Biochemist: The site on this HDIG domain-containing protein from Peptococcus mixes greasy helical surface with polar and charged side chains. How does a 76-residue minibinder cover one without mismatching the other?

The target sequence is MSYIARLMALESYRQALTALERREADRIYCKHDLDHFLDVARITLLLCQAHDIEADRDSVYLAALMHDLGRLDRDEADHNVAGSVLAAQWLDAIGFPKDRQEVVLTLIEEHGWPGKKAPANLSEAFSLADSYSRACYYCPAADSCFWPPDRKNTHPIY

The starting binder is NKVREFLQFSAQDVTNLYLKIAESKAEGYSPEETLAMVEEEIKKLPGVDKKEFKKLAKYLLSLFFGSAFKKLLLHQ

Modelled complex:
């Protein structure tokens, strides 16, 4: 079984994903769900290809699938660090190689709007993909969204 | 990195703890109440070093509750 398939089959990951879906059910802003995670993975790889950034496909997908599980806490707590606690456990449980685990954990711990539109490295591509996945141009909550105008997407980027 | 110190525990036990803290906070329990609930759950866990698992629990509570929880620890 691939590492991605091992994660998707892991009962503790499935329980956390289900818990997040329940917590997000009434969210009016961009949801943190499996479809979002898959978009982030795919857009990260497209950005890396477009900018000649080396990317390990498994590391990108694993990071994307786990990166928002820290949002089981909805408020302003340290979600990236909290999420990396779970991610480290799941990476070890699926037998992902330790040196590649560092890449995944770094992506999760560092993700967030980088304040620019062109990535220089994998971490920036991953962070940009998170923002570029959002359909701000069709969002019913756009008027109350606190993203600055230059972060919001005016059209599909990828 | 503190995160790697907790690899001695199973992913299921760590996830169960994380979800318990998240649910407690979502239901409006205080850091004090959440700590008490978590400590009761830890007493029931078989096959883990409870002293070390409690360190994980307090670390997670500090992430969920921030300075309010750190202040609670200093006054105990």
């Amino acid at each position: 079984m691939s590492y991605i398939a091992r994660l998707m089959a892991l009962e503790s990951y499935r329980q956390a994903l289900t818990a997040l879906e329940r917590r997000e059910a009434d969210r009016i802003y961009c949801k943190h769900d499996l479809d979002h995670f898959l978009d982030v993975a795919r857009i990260t790889l497209l950005l890396c290809q477009a900018h000649d950034i080396e990317a390990d496909r498994d590391s990108v997908y694993l990071a994307a699938l786990m990166h928002d599980l820290g949002r089981l806490d909805r408020d302003e707590a340290d979600h990236n660090v909290a999420g990396s606690v779970l991610a480290a456990q799941w990476l070890d449980a699926i037998g992902f190689p330790k040196d590649r685990q560092e890449v995944v954990l770094t992506l999760i711990e560092e993700h967030g709007w980088p304040g620019k539109k062109a990535p220089a490295n994998l971490s920036e591509a991953f962070s940009l993909a998170d923002s570029y996945s959002r359909a701000c141009y069709y969002c019913p909550a756009a008027d109350s969204c606190f993203w600055p105008p230059d972060r919001k997407n005016t059209h599909p980027i990828y | 990195n503190k995160v790697r110190e907790f690899l001695q525990f199973s992913a299921q036990d760590v996830t169960n703890l994380y979800l318990k803290i998240a649910e407690s906070k979502a239901e409006g329990y205080s850091p004090e109440e959440t700590l008490a609930m978590v400590e009761e759950e830890i007493k029931k866990l078989p096959g883990v070093d409870k002293k070390e698992f409690k360190k994980l629990a307090k670390y997670l509570l500090s992430l969920f509750f921030g300075s309010a929880f750190k202040k609670l620890l200093l006054h105990q």

Structural biologist: We can judge that change by change against the current lead, initially the starting binder. Every structure and outcome here is computed, not measured at the bench.

Biochemist: The first mutant combines T15H and K25N in the binder. Thr15 touches target Ser12 and hydrogen-bonds to Trp90, while Lys25 forms a salt bridge with target Asp73.

Structural biologist: Predicted binding is much weaker, with no reliable pose. Histidine may be too bulky, and asparagine gives up the charge, but either could be responsible.

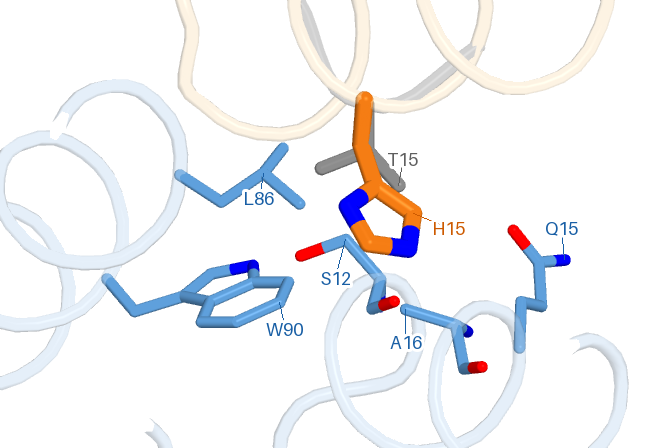
T15H, overlaid on the earlier pose, near target Ser12 and Trp90, with the old side chain gray, the new one orange and target residues blue. The close-ups each come from a single predicted structure, whose polar contacts are dashed; the discussion ignores those that don't recur across predictions.

Biochemist: What about L7E with F64K? Leu7 lies against target Ala88, Gln89 and Asp92, and Phe64 against target Asp73.

Structural biologist: This is a poorer predicted binder. Glu7 pairs with target Lys98 but approaches the like-charged Asp92. Lys64 bridges to target Asp73 and hydrogen-bonds to the Gly70 backbone. The new ion pairs perhaps cannot repay the lost hydrophobic packing.

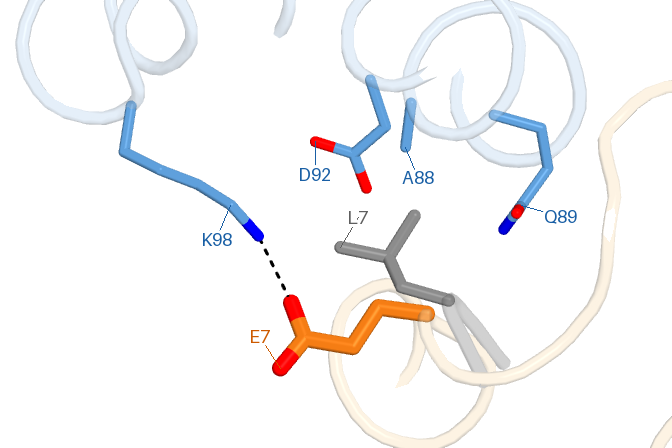
L7E beside target Ala88, Gln89, Asp92 and Lys98.

Biochemist: And V14A, where the valine rests on target Gln89?

Structural biologist: Predicted binding becomes far weaker, and no placement is convincing. Those two methyl groups may seat the binder's second helix against the target or support its own fold.

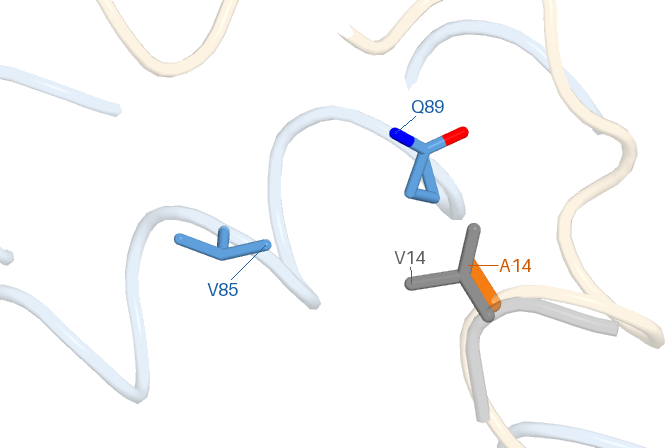
V14A near target Val85 and Gln89.

Biochemist: Take Y18W with L56F. Tyr18 sits on target Leu72, Ala82 and Leu86; Leu56 only grazes target Val85.

Structural biologist: The pair weakens predicted binding. Trp18 keeps those neighbors, adds target Gly70 and hydrogen-bonds to the Ala82 backbone, while Phe56 reaches Val85. However, binder Leu19 loses target Leu72, so the added bulk may displace nearby packing.

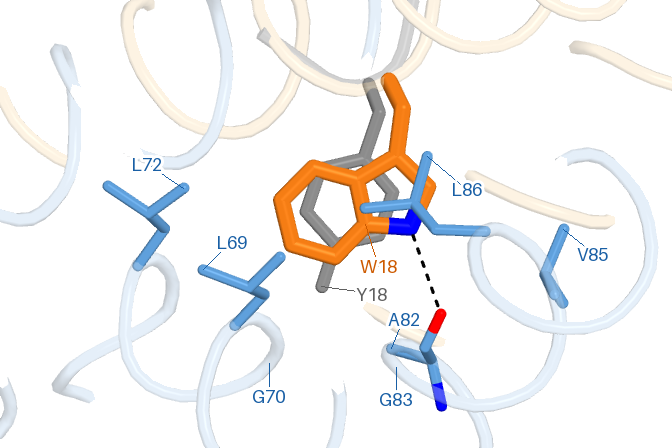
Y18W among target Gly70, Leu72, Ala82 and Leu86.

Biochemist: Phe6, in the first helix, hydrogen-bonds to target Gln89 through its backbone. What does F6I do?

Structural biologist: It gives a much poorer predicted binder. Ile6 retains that bond and even touches target Val85 and Gln89, so the contacts don't explain it. The ring might help organize the binder itself.

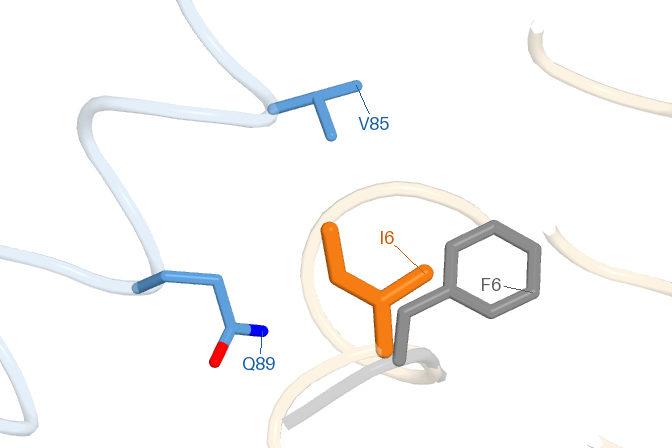
F6I next to target Val85 and Gln89.

Biochemist: How does T15V fare, given threonine's contact with target Ser12 and hydrogen bond to Trp90?

Structural biologist: Predicted binding is weaker. Valine touches both but cannot form the bond, and binder Leu19 and Leu60 lose their packing, although hydrogen bonds appear elsewhere. With shape nearly conserved, the hydroxyl probably matters.

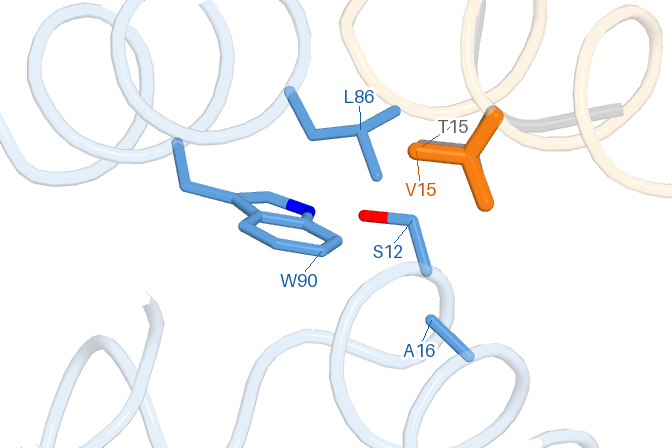
T15V with target Ser12, Ala16, Leu86 and Trp90.

Biochemist: In the fourth helix, Leu60 contacts target Val85. What happens with L60E?

Structural biologist: Much weaker binding is predicted, without a dependable pose. A carboxylate against valine would likely shed water and gain no polar partner.

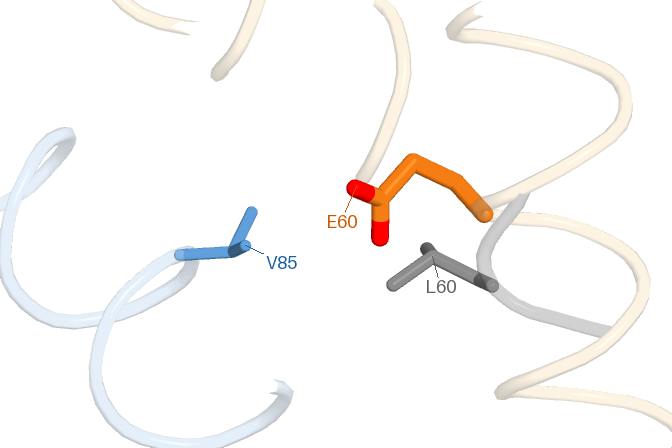
L60E facing target Val85.

Biochemist: Consider R4Q with F6L. Arg4 hydrogen-bonds to target Gln101 and pairs with Glu102, while Phe6 has its backbone bond to target Gln89.

Structural biologist: Together they make a far poorer predicted binder. Gln4 finds no lasting partner; Leu6 keeps the bond and touches target Val85. Given F6I, I suspect the missing ring, though the changes aren't separated here.

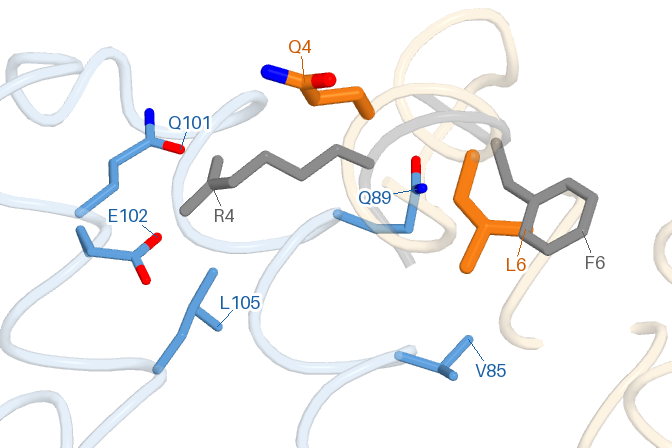
R4Q and F6L near target Val85, Gln89, Gln101 and Glu102.

Biochemist: What of F64R alone, replacing the ring that lies on target Asp73?

Structural biologist: It weakens predicted binding. Arg64 forms a salt bridge with Asp73, touches target Leu72 and hydrogen-bonds to the Gly70 backbone, but also nears target Arg23. Repulsion may contribute, and as with lysine, a cation seems a poor substitute for the ring.

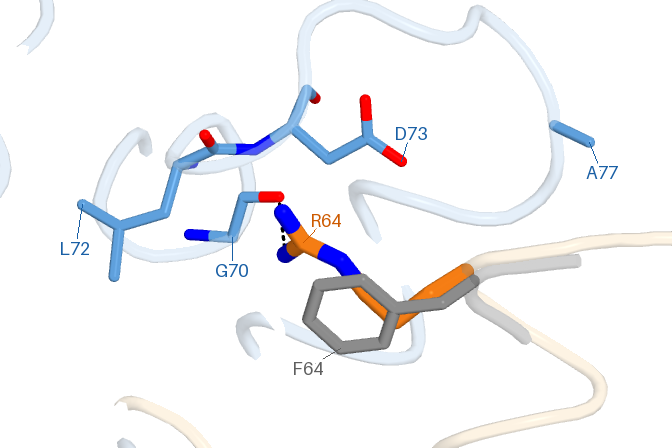
F64R among target Gly70, Leu72, Asp73 and Ala77.

Biochemist: Then L7S with A26E? Leu7 covers target Ala88, Gln89 and Asp92; Ala26 just brushes target Arg23.

Structural biologist: The mutant is a poorer predicted binder. Glu26 gains a salt bridge to Arg23, but Ser7 hardly reaches Gln89 and Asp92. Losing leucine's packing plausibly outweighs the gain.

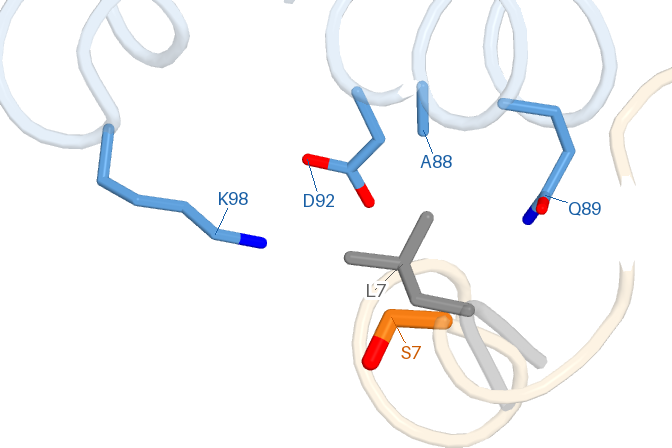
L7S near target Ala88, Gln89, Asp92 and Lys98.

Biochemist: Now V3L with Y18I. Val3 touches target Val85, and Tyr18 spans target Leu72, Ala82 and Leu86.

Structural biologist: Predicted binding comes out weaker. Leu3 spreads over target Ser84, Val85 and Ala88, but Ile18 retains only Leu86, and binder Arg4 loses its bridge to target Glu102. Isoleucine may not span this patch, though Leu3 could share the blame.

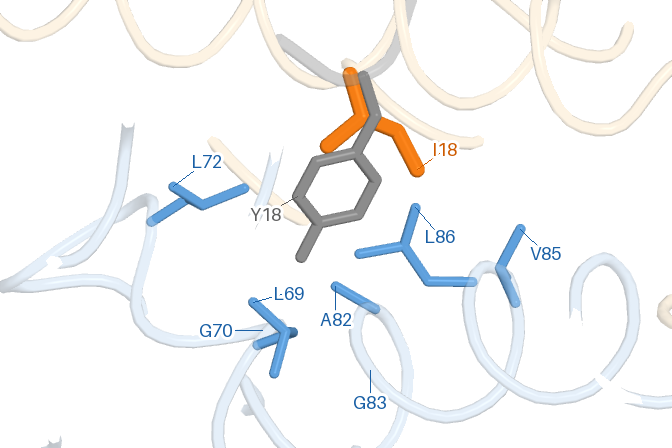
Y18I with target Leu72, Ala82 and Leu86.

Biochemist: And Y18F, at that same patch of target Leu72, Ala82 and Leu86?

Structural biologist: Predicted binding is stronger, and this becomes the current lead. Phe18 keeps all three contacts. I infer that the ring fits well and that this nonpolar surface prefers it without a hydroxyl to desolvate.

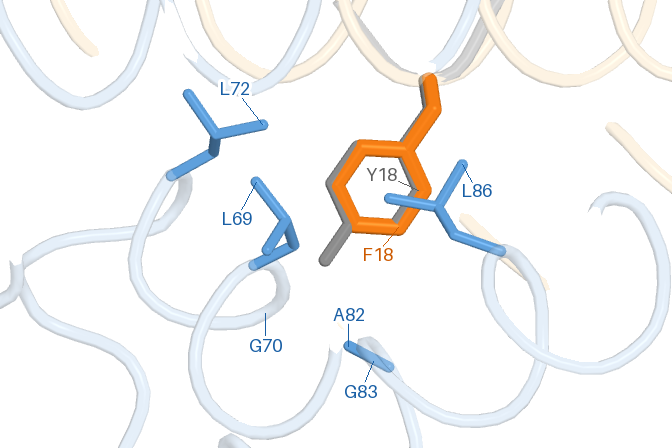
Y18F among target Leu72, Ala82 and Leu86.

Biochemist: With Phe18 in place, Arg4 hydrogen-bonds to target Gln101. What does R4M do?

Structural biologist: Predicted binding is essentially unchanged, so the current lead keeps arginine. Met4 merely skims target Lys98. The hydrogen bond looks dispensable, which fits suspecting F6L in the earlier pair.

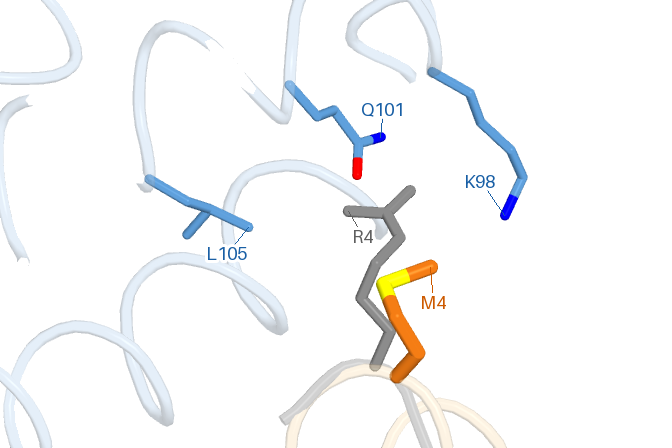
R4M near target Lys98, Gln101 and Leu105.

Biochemist: How about V3A with S67K? Val3 now contacts target Ser84, Val85 and Ala88, while Ser67 has no consistent target partner.

Structural biologist: This is a better predicted binder, and both changes join Phe18 in the current lead. Ala3 touches only Ser84, and Lys67 still has no partner. Binder Arg4 gains packing on target Leu105, though it nears Lys98, and binder Ala11 gains a backbone hydrogen bond to target Gln89. Alanine might let the first helix settle better, but lysine could also act indirectly.

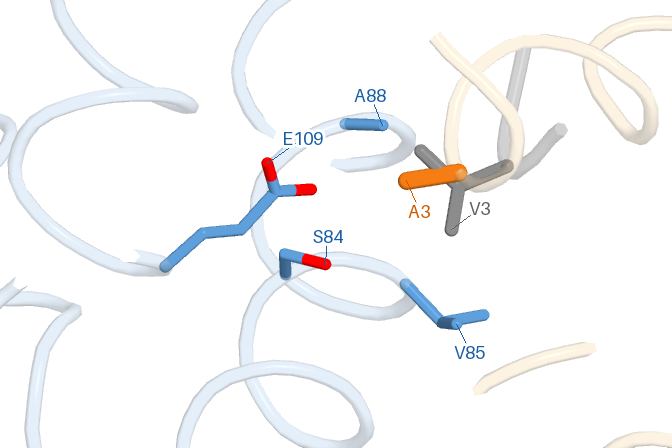
V3A beside target Ser84, Val85, Ala88 and Glu109.

Biochemist: What about K25R with F64Y? Lys25 now bridges to target Asp73 and Asp75, and Phe64 rests on Asp73.

Structural biologist: Predicted binding is about the same, and the current lead stands. Arg25 switches to target Glu76 and touches Leu72. Tyr64 hydrogen-bonds to the target's Gly70 backbone and contacts Leu72, Ala77 and Ala82. Binder Phe18, Leu19 and Ala22 each lose a contact, so gains and losses may cancel.

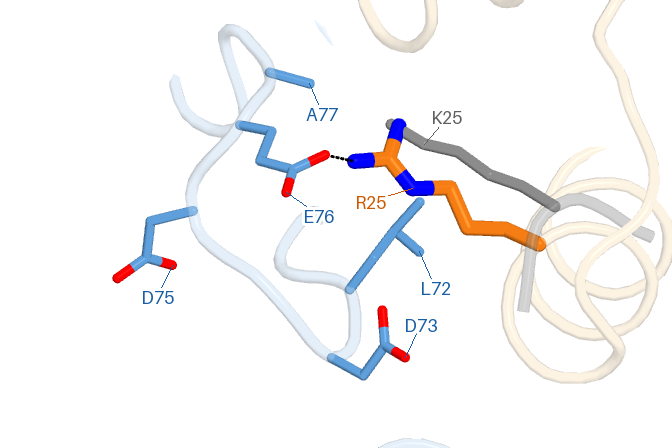
K25R near target Leu72, Asp73, Asp75 and Glu76.

Biochemist: And L19I, where leucine leans on target Leu72?

Structural biologist: It is a comparable predicted binder, so leucine stays. Ile19 contacts target Gln15 and Ala19 instead, and binder Phe18 picks up target Gly70. This looks like an even exchange of packing.

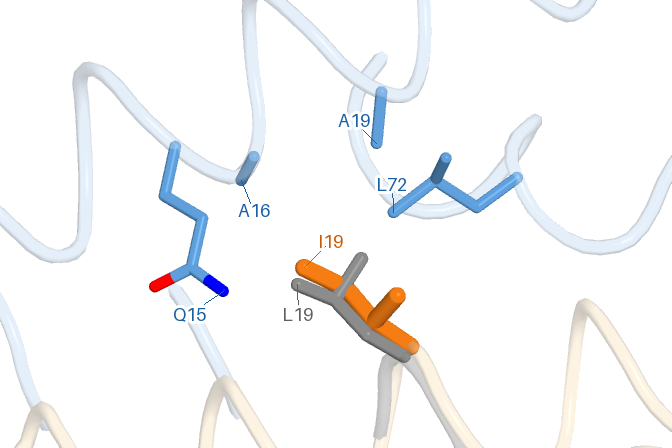
L19I with target Gln15, Ala16, Ala19 and Leu72.

Biochemist: Which design is best overall?

Structural biologist: The one carrying V3A, Y18F and S67K, a far better predicted binder than the start, with a confidently modelled interface.

Its sequence is NKAREFLQFSAQDVTNLFLKIAESKAEGYSPEETLAMVEEEIKKLPGVDKKEFKKLAKYLLSLFFGKAFKKLLLHQ

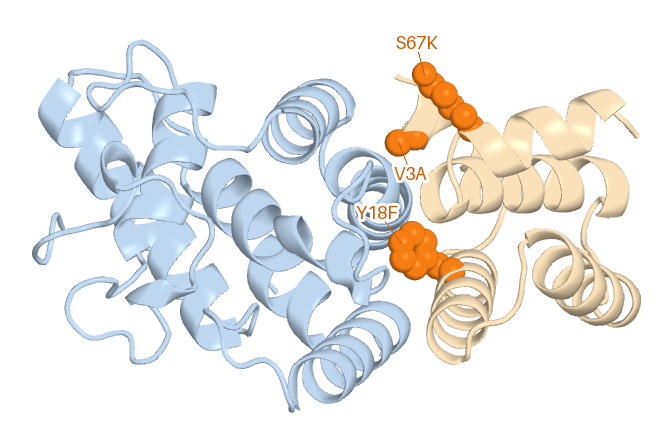
The final complex, with the target pale blue, the binder pale orange and side chains that differ from the start as orange spheres.

Biochemist: So what does this target want?

Structural biologist: The predictions favor a nonpolar center: binder Phe18 on target Leu72, Ala82 and Leu86, Leu60 on target Val85, and Val14 and probably Leu7 around target Gln89. They also favor phenylalanine at binder position 6, threonine at 15 for its bond to target Trp90, and an aromatic ring at 64.

A cation at binder position 25 complements the target's acidic loop, and alanine at 3 with lysine at 67 helps as a pair. Positions 4 and 19 tolerate methionine and isoleucine, respectively. Avoid shrinking Val14, making Phe6 aliphatic, or trading hydrophobic packing for charge, even when a new salt bridge is on offer.